# Designing a minibinder against OsmC

A histidine stands beside a leucine on a helix of the osmotically inducible protein OsmC from Synechococcus. That helix and a nearby strand form the site for a 77-residue minibinder. None of these binders has been made or assayed; all structures and binding effects are computed.

Target: MSTVITCRYLGDLETEARHEGSATRLRTDAPLDNNGKARTFSPTDLLATALGTCLLTIMGITARNHGFALESCGADVVKTMSTTPPRRVESLAARVALPKGLSSHQRQLLMQAALHCPVMNSIGPGIKITMEFLNHLNDGPAEK

Starting binder: NNLEEQREFVRRIFNSVFRELEEEGDELERLIIRMEHNGRMTMIFDFADEDDEEDEEEIIIDIDLRDLTMRMRRRRR

In silico complex, binder last:
Amino acid sequence: MSTVITCRYLGDLETEARHEGSATRLRTDAPLDNNGKARTFSPTDLLATALGTCLLTIMGITARNHGFALESCGADVVKTMSTTPPRRVESLAARVALPKGLSSHQRQLLMQAALHCPVMNSIGPGIKITMEFLNHLNDGPAEK
Amino acid sequence: NNLEEQREFVRRIFNSVFRELEEEGDELERLIIRMEHNGRMTMIFDFADEDDEEDEEEIIIDIDLRDLTMRMRRRRR
């Protein structure tokens, strides 16, 4: 089974993509450092978005399959572009906050599930990926 | 080594370290996983000793996914 995404150029470095199965849409704009206005996600921002949302989704599936709730789980993703040609995403750094109140075993299951994230499996060899699992998001950003 | 073998190797290492921390009563405070372009991976387990919460330690696992080898290091933070 395959998924169809229809993409159209709207002019002014903006695009629209339609998820044909659901008819939902998203917009992109070029980033400031590539002649755009950064009015919304850039195409490469979607790679960061895919990583962050995939991590949360696979952990959510795992929690459901094991009969526990995954409340207030979040992820921040920092995208870094290459400084040498060709222009590419050099790294994605995800910080994942696990909710308080989970047992040690529940945390193990979530972290193990994240190791099998399909987005990471698809892009990992070409992009440096860091995943950091924290007890909550107010631990401050890691040094870059 | 194919992708499935690499993932299973990583899973076994992760579960082994996590189990050891639980058996010693140590509390994992942070897990960092780094994946590099060259098939190298690092897992860093930051934890506190059950007997002394101020004695913070790390277990660092360096993995080469190309030949499925690993090296473990332990240090204070």

The binder lays its first helix against target residues S104 to H116, and its first strand pairs with the target strand at I129, M131 and F133. Throughout, residues numbered above 100 belong to the target, and the rest to the binder. Each mutant is compared with the current lead, initially the starting binder.

## Mutant 1

What do the strand substitutions I33→K, R34→M and E36→F do?

Prediction: They strongly destabilize the complex. The strand slips by one residue. M34 takes over the contact with L115 and the backbone hydrogen bond to M131, while K33 forms a salt bridge with E132. The slip may keep lysine away from a nonpolar surface, but it also costs L28 its contact with M111.

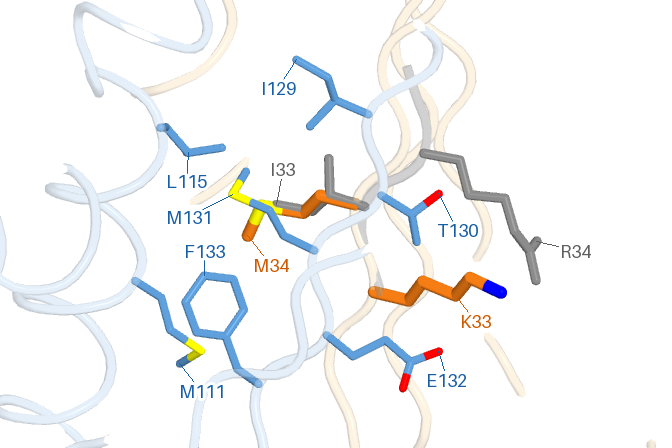
I33→K and R34→M near target L115, M131 and E132, with old side chains gray, new ones orange and target residues blue. Each close-up shows one of several predicted models, with close polar atoms joined by dashes; the description keeps to bonds found in a majority of the models.

## Mutant 2

How does the strand respond to L28→F, I33→T and R34→Y?

Prediction: The effect is strongly negative. F28 still meets M111, and Y34 still meets T130. T33 keeps its backbone bond to M131 but no longer nestles against that residue. A smaller, more polar side chain probably covers this surface poorly, though the other substitutions may contribute.

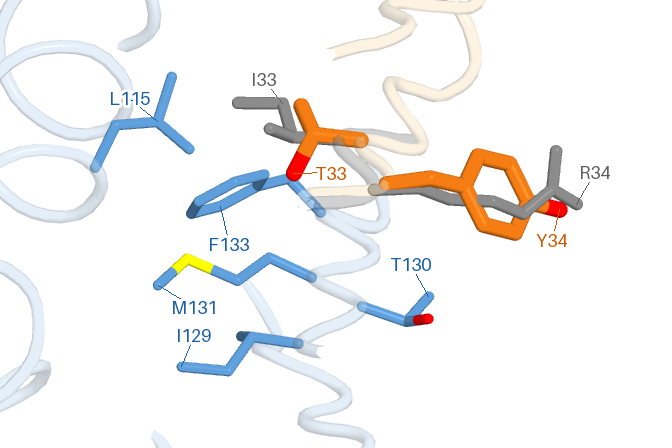
I33→T and R34→Y beside target L115, T130 and M131.

## Mutant 3

What happens with L31→Y alone, on the strand?

Prediction: The complex is greatly destabilized. Like leucine, tyrosine touches M111 and F133 and bonds to the F133 backbone. Elsewhere, N15 loses its hydrogen bond to Q112 and other contacts appear. These changes hardly explain so large a penalty; the ring may fit less well than leucine.

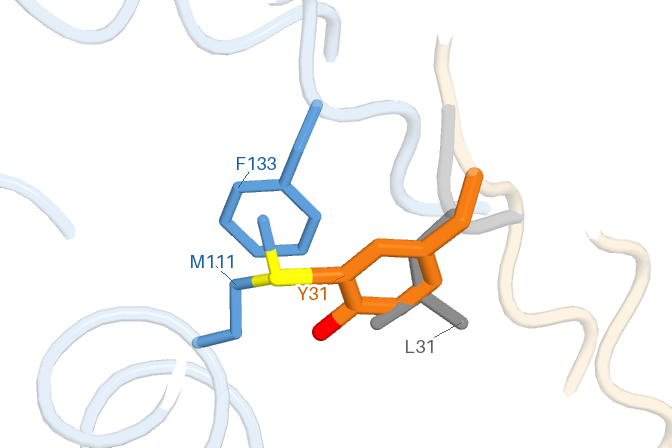
L31→Y with target M111 and F133.

## Mutant 4

How does L3→Q, at the start of the helix, affect binding?

Prediction: The effect is essentially neutral. Neither side chain holds a lasting contact with the target here, which likely leaves room for either chemistry.

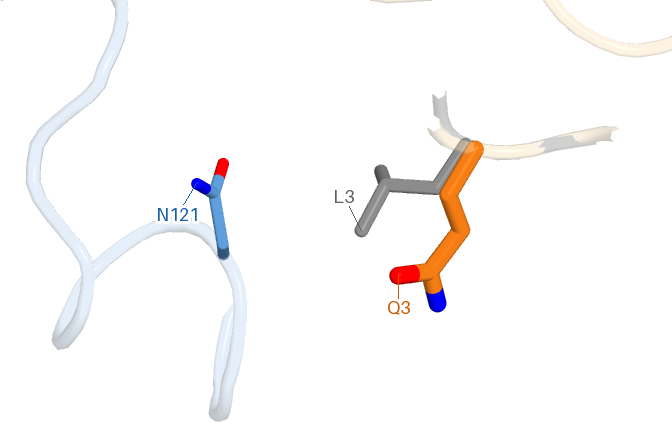
L3→Q near target N121.

## Mutant 5

What follows from F18→T in the helix?

Prediction: Stability hardly changes. Phenylalanine spans S104, Q108 and M111, whereas threonine reaches only Q108. The N15–Q108 and E22–S104 hydrogen bonds also disappear, so this end of the helix seems to contribute little. F18 stays in the current lead.

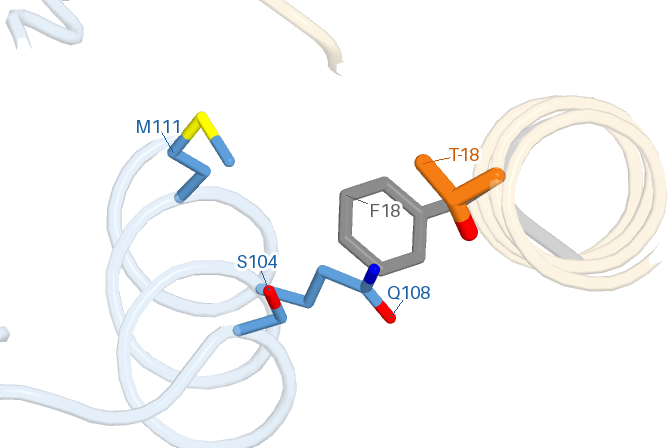
F18→T facing target S104, Q108 and M111.

## Mutant 6

How do R7→K in the helix and E29→G and I32→N in the strand combine?

Prediction: Their joint effect is sharply negative. K7 stays against H116 without arginine's hydrogen bond, N32 only grazes E132 where isoleucine rested on it, and F18 loses M111. Glycine and asparagine also favor strands less than the residues they replace, so the paired edge may loosen.

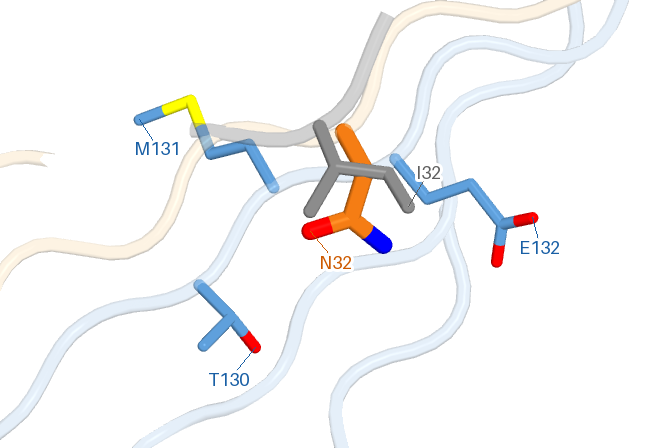
I32→N opposite target T130, M131 and E132.

## Mutant 7

What is the effect of R11→Q and N15→L in the helix, with L28→Q in the strand?

Prediction: The mutant destabilizes the complex severely. Q11 gains a hydrogen bond to H116, but L15 can only lean on Q108 and Q112, to which asparagine was hydrogen-bonded. Polar Q28 scarcely reaches M111. Either loss could outweigh the gain.

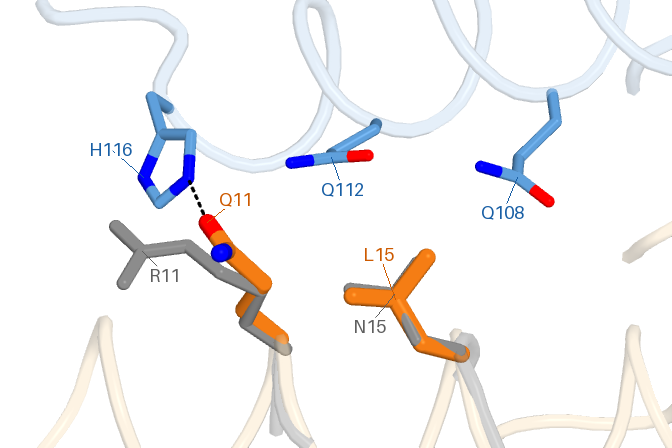
R11→Q and N15→L along target Q108, Q112 and H116.

## Mutant 8

What comes of R11→P in the helix, plus E29→Q and I32→M in the strand?

Prediction: The net effect is negligible. Position 11 moves from Q112 to L115 and H116, and position 32 from E132 to T130. Q29 adds a backbone bond to N135, which might offset the strain proline usually brings to a helix.

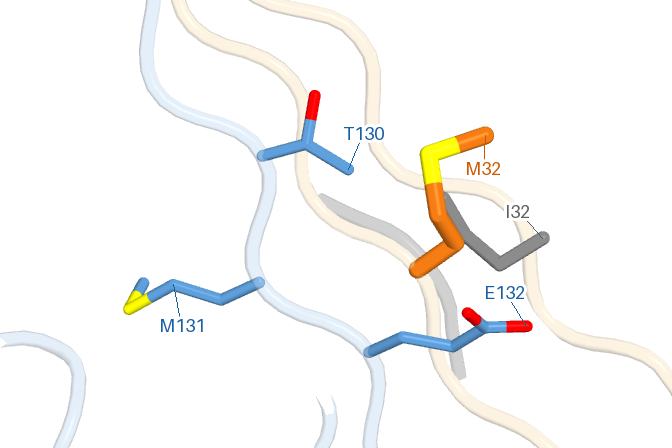
I32→M beside target T130, M131 and E132.

## Mutant 9

How does the binder fare with F14→E in the helix, L31→A in the first strand and M41→L in the second?

Prediction: A large negative effect follows. E14 hydrogen-bonds to Q112 and still touches L115, but gives up the ring's contacts with Q108 and M111. A31 also loses M111, while position 41 has little contact either way. Uncovering the nonpolar M111 is a plausible cause.

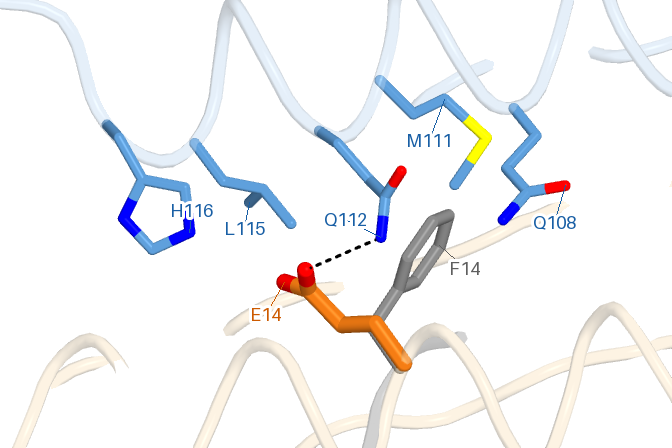
F14→E among target Q108, M111, Q112 and L115.

## Mutant 10

What do E29→D and I33→P in the strand do alongside H37→I in the following loop?

Prediction: They are heavily destabilizing, and the binder has no reliable modelled position. Proline lacks the backbone NH used in strand pairing, so it probably disrupts the link between I33 and M131. The new contacts cannot be assessed.

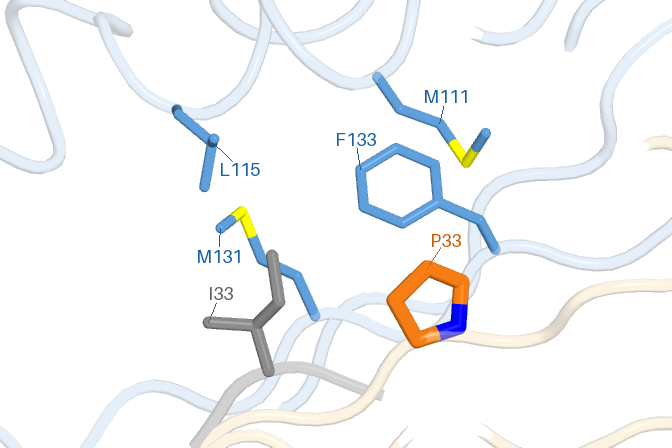
I33→P, laid onto the earlier design's pose, near target L115 and M131.

## Mutant 11

What results from E22→H in the helix, with L28→A and I32→V in the strand?

Prediction: The effect is markedly negative. H22 loses the hydrogen bond to S104, A28 falls short of M111, and V32 retains contact with E132. Mutant 5 lost the S104 bond at no evident cost, so shortening L28 is the likelier cause.

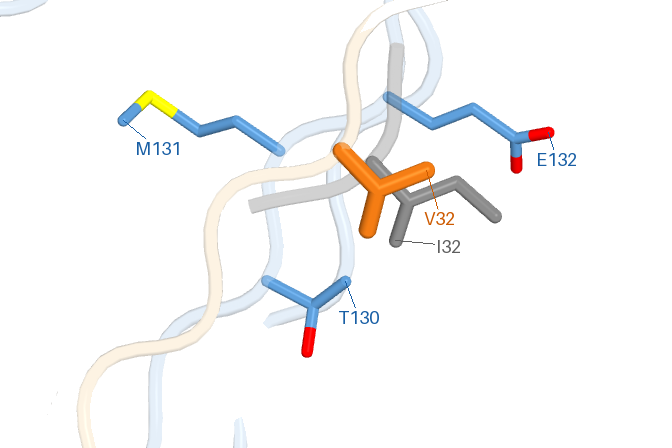
I32→V across from target T130, M131 and E132.

## Mutant 12

How do E29→L and M35→N in the strand work with H37→P in the loop?

Prediction: They stabilize the complex, and this mutant becomes the current lead. Position 29, previously at the fringe, now bonds backbone to backbone with N135 and touches H136; L28 also bonds to N135. N35 loses M120 but keeps the I129 backbone bond, and P37 stays against I127 and K128. Longer strand pairing may help, although Mutant 8 gained the same bond at position 29 without net benefit.

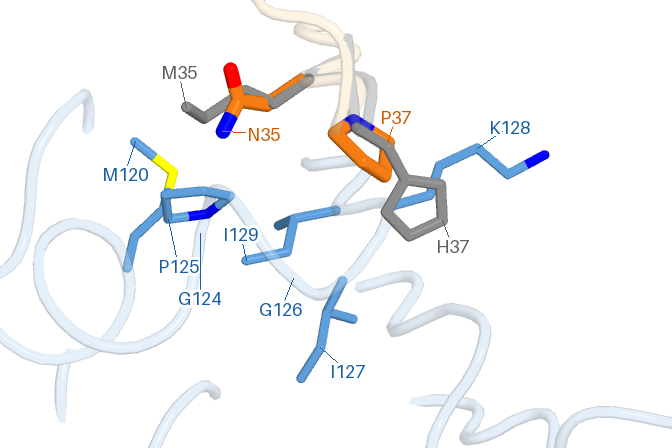
H37→P and M35→N near target M120, I127, K128 and I129.

## Mutant 13

What happens when the strand takes L29→G, L31→E and R34→P?

Prediction: The complex is drastically destabilized, and its arrangement becomes uncertain. L29 had paired with N135, L31 had covered M111 and F133, and R34 had touched T130. Flexible glycine, a charge facing nonpolar residues and a mid-strand proline could each be responsible.

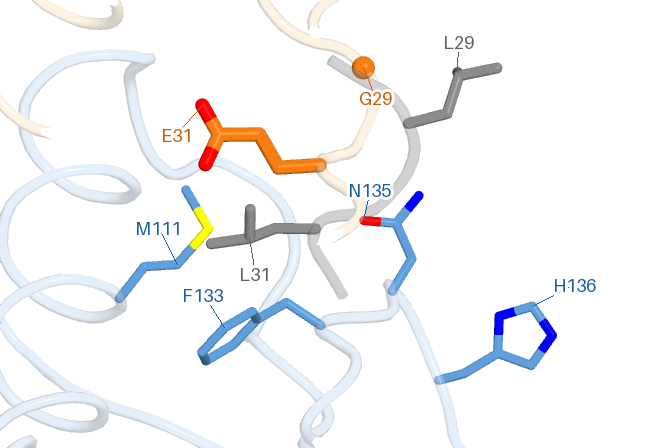
L31→E and L29→G with target M111, F133, N135 and H136.

## Mutant 14

What does the charge reversal R11→E do in the helix?

Prediction: The effect is positive, and E11 joins the current lead. Arginine merely rested against Q112; glutamate keeps that contact and hydrogen-bonds to both Q112 and H116. R7 leaves H116 and bonds to N121 and the L115 backbone. The carboxylate seems well matched to these polar donors. Q11 also reached H116 in Mutant 7, where other substitutions may have masked any benefit.

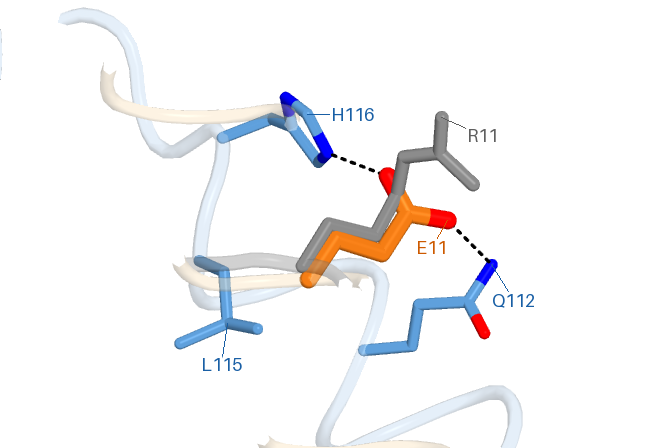
R11→E facing target Q112, L115 and H116.

## Mutant 15

What does I32→V do by itself?

Prediction: Stability is about the same, and the current lead keeps isoleucine. Both side chains are β-branched, suit a strand and lie against E132, so the extra carbon appears dispensable.

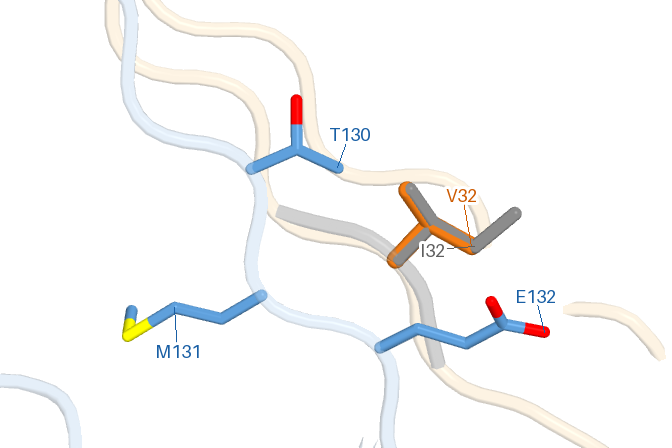
I32→V next to target T130, M131 and E132.

## Mutant 16

What do V10→A in the helix and I32→V and R34→I in the strand do together?

Prediction: They stabilize the complex, and all are carried forward. A10 keeps contact with L115, and V32 with E132. In the current lead, R34 sits close to the positively charged K128; isoleucine keeps that contact without the likely repulsion. N35 also reaches M120, and M43 reaches L115. Since I32→V alone is neutral, the gain probably involves position 34 or 10.

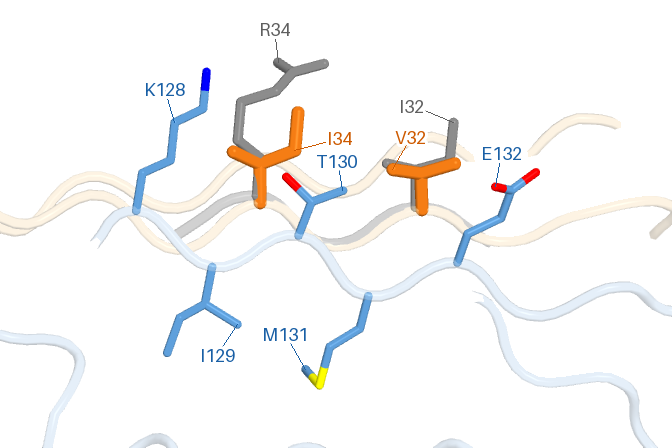
I32→V and R34→I along target K128, T130 and E132.

## What this target wants from a binder

Mutant 16 is the best design overall and is predicted to bind far better than the starting binder. It carries V10→A, R11→E, E29→L, I32→V, R34→I, M35→N and H37→P.

Final binder: NNLEEQREFAERIFNSVFRELEEEGDELLRLVIINEPNGRMTMIFDFADEDDEEDEEEIIIDIDLRDLTMRMRRRRR

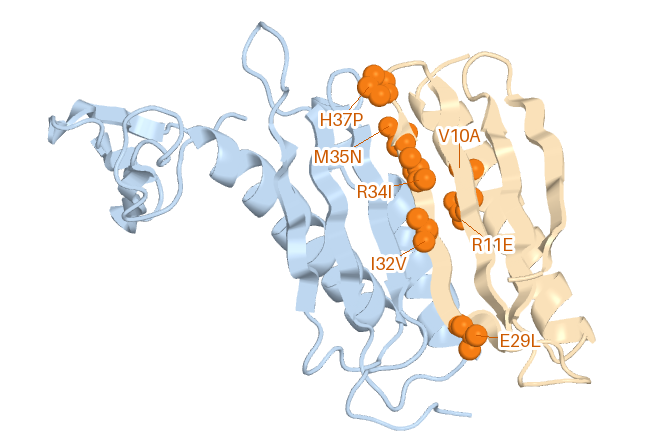
The final complex, with the target pale blue, the binder pale orange and side chains that differ from the start as orange spheres.

The predictions favor nonpolar cover for target M111, L115, M131 and F133, supplied by binder F14, L28, L31 and I33. Every mutant altering one of these fares much worse, though only L31→Y is tried alone. Shape seems to matter, since a larger ring is no substitute for that leucine.

They also favor continuous strand pairing from target I129 to N135, through binder positions 35, 33, 31 and 29. Uncharged, strand-friendly side chains suit positions 32 and 34, the latter beside K128. Proline is accommodated in the loop at 37.

On the helix, the predictions favor hydrogen-bonding partners for the target's polar residues. Glutamate at 11, facing Q112 and H116, has the clearest support; R7 and N15 complete the network. Positions 3 and 18 appear tolerant, and alanine suffices at 10.

The predictions argue against proline or glycine within the paired strand, charged or undersized side chains over the nonpolar patch and, more tentatively, a positive charge next to K128.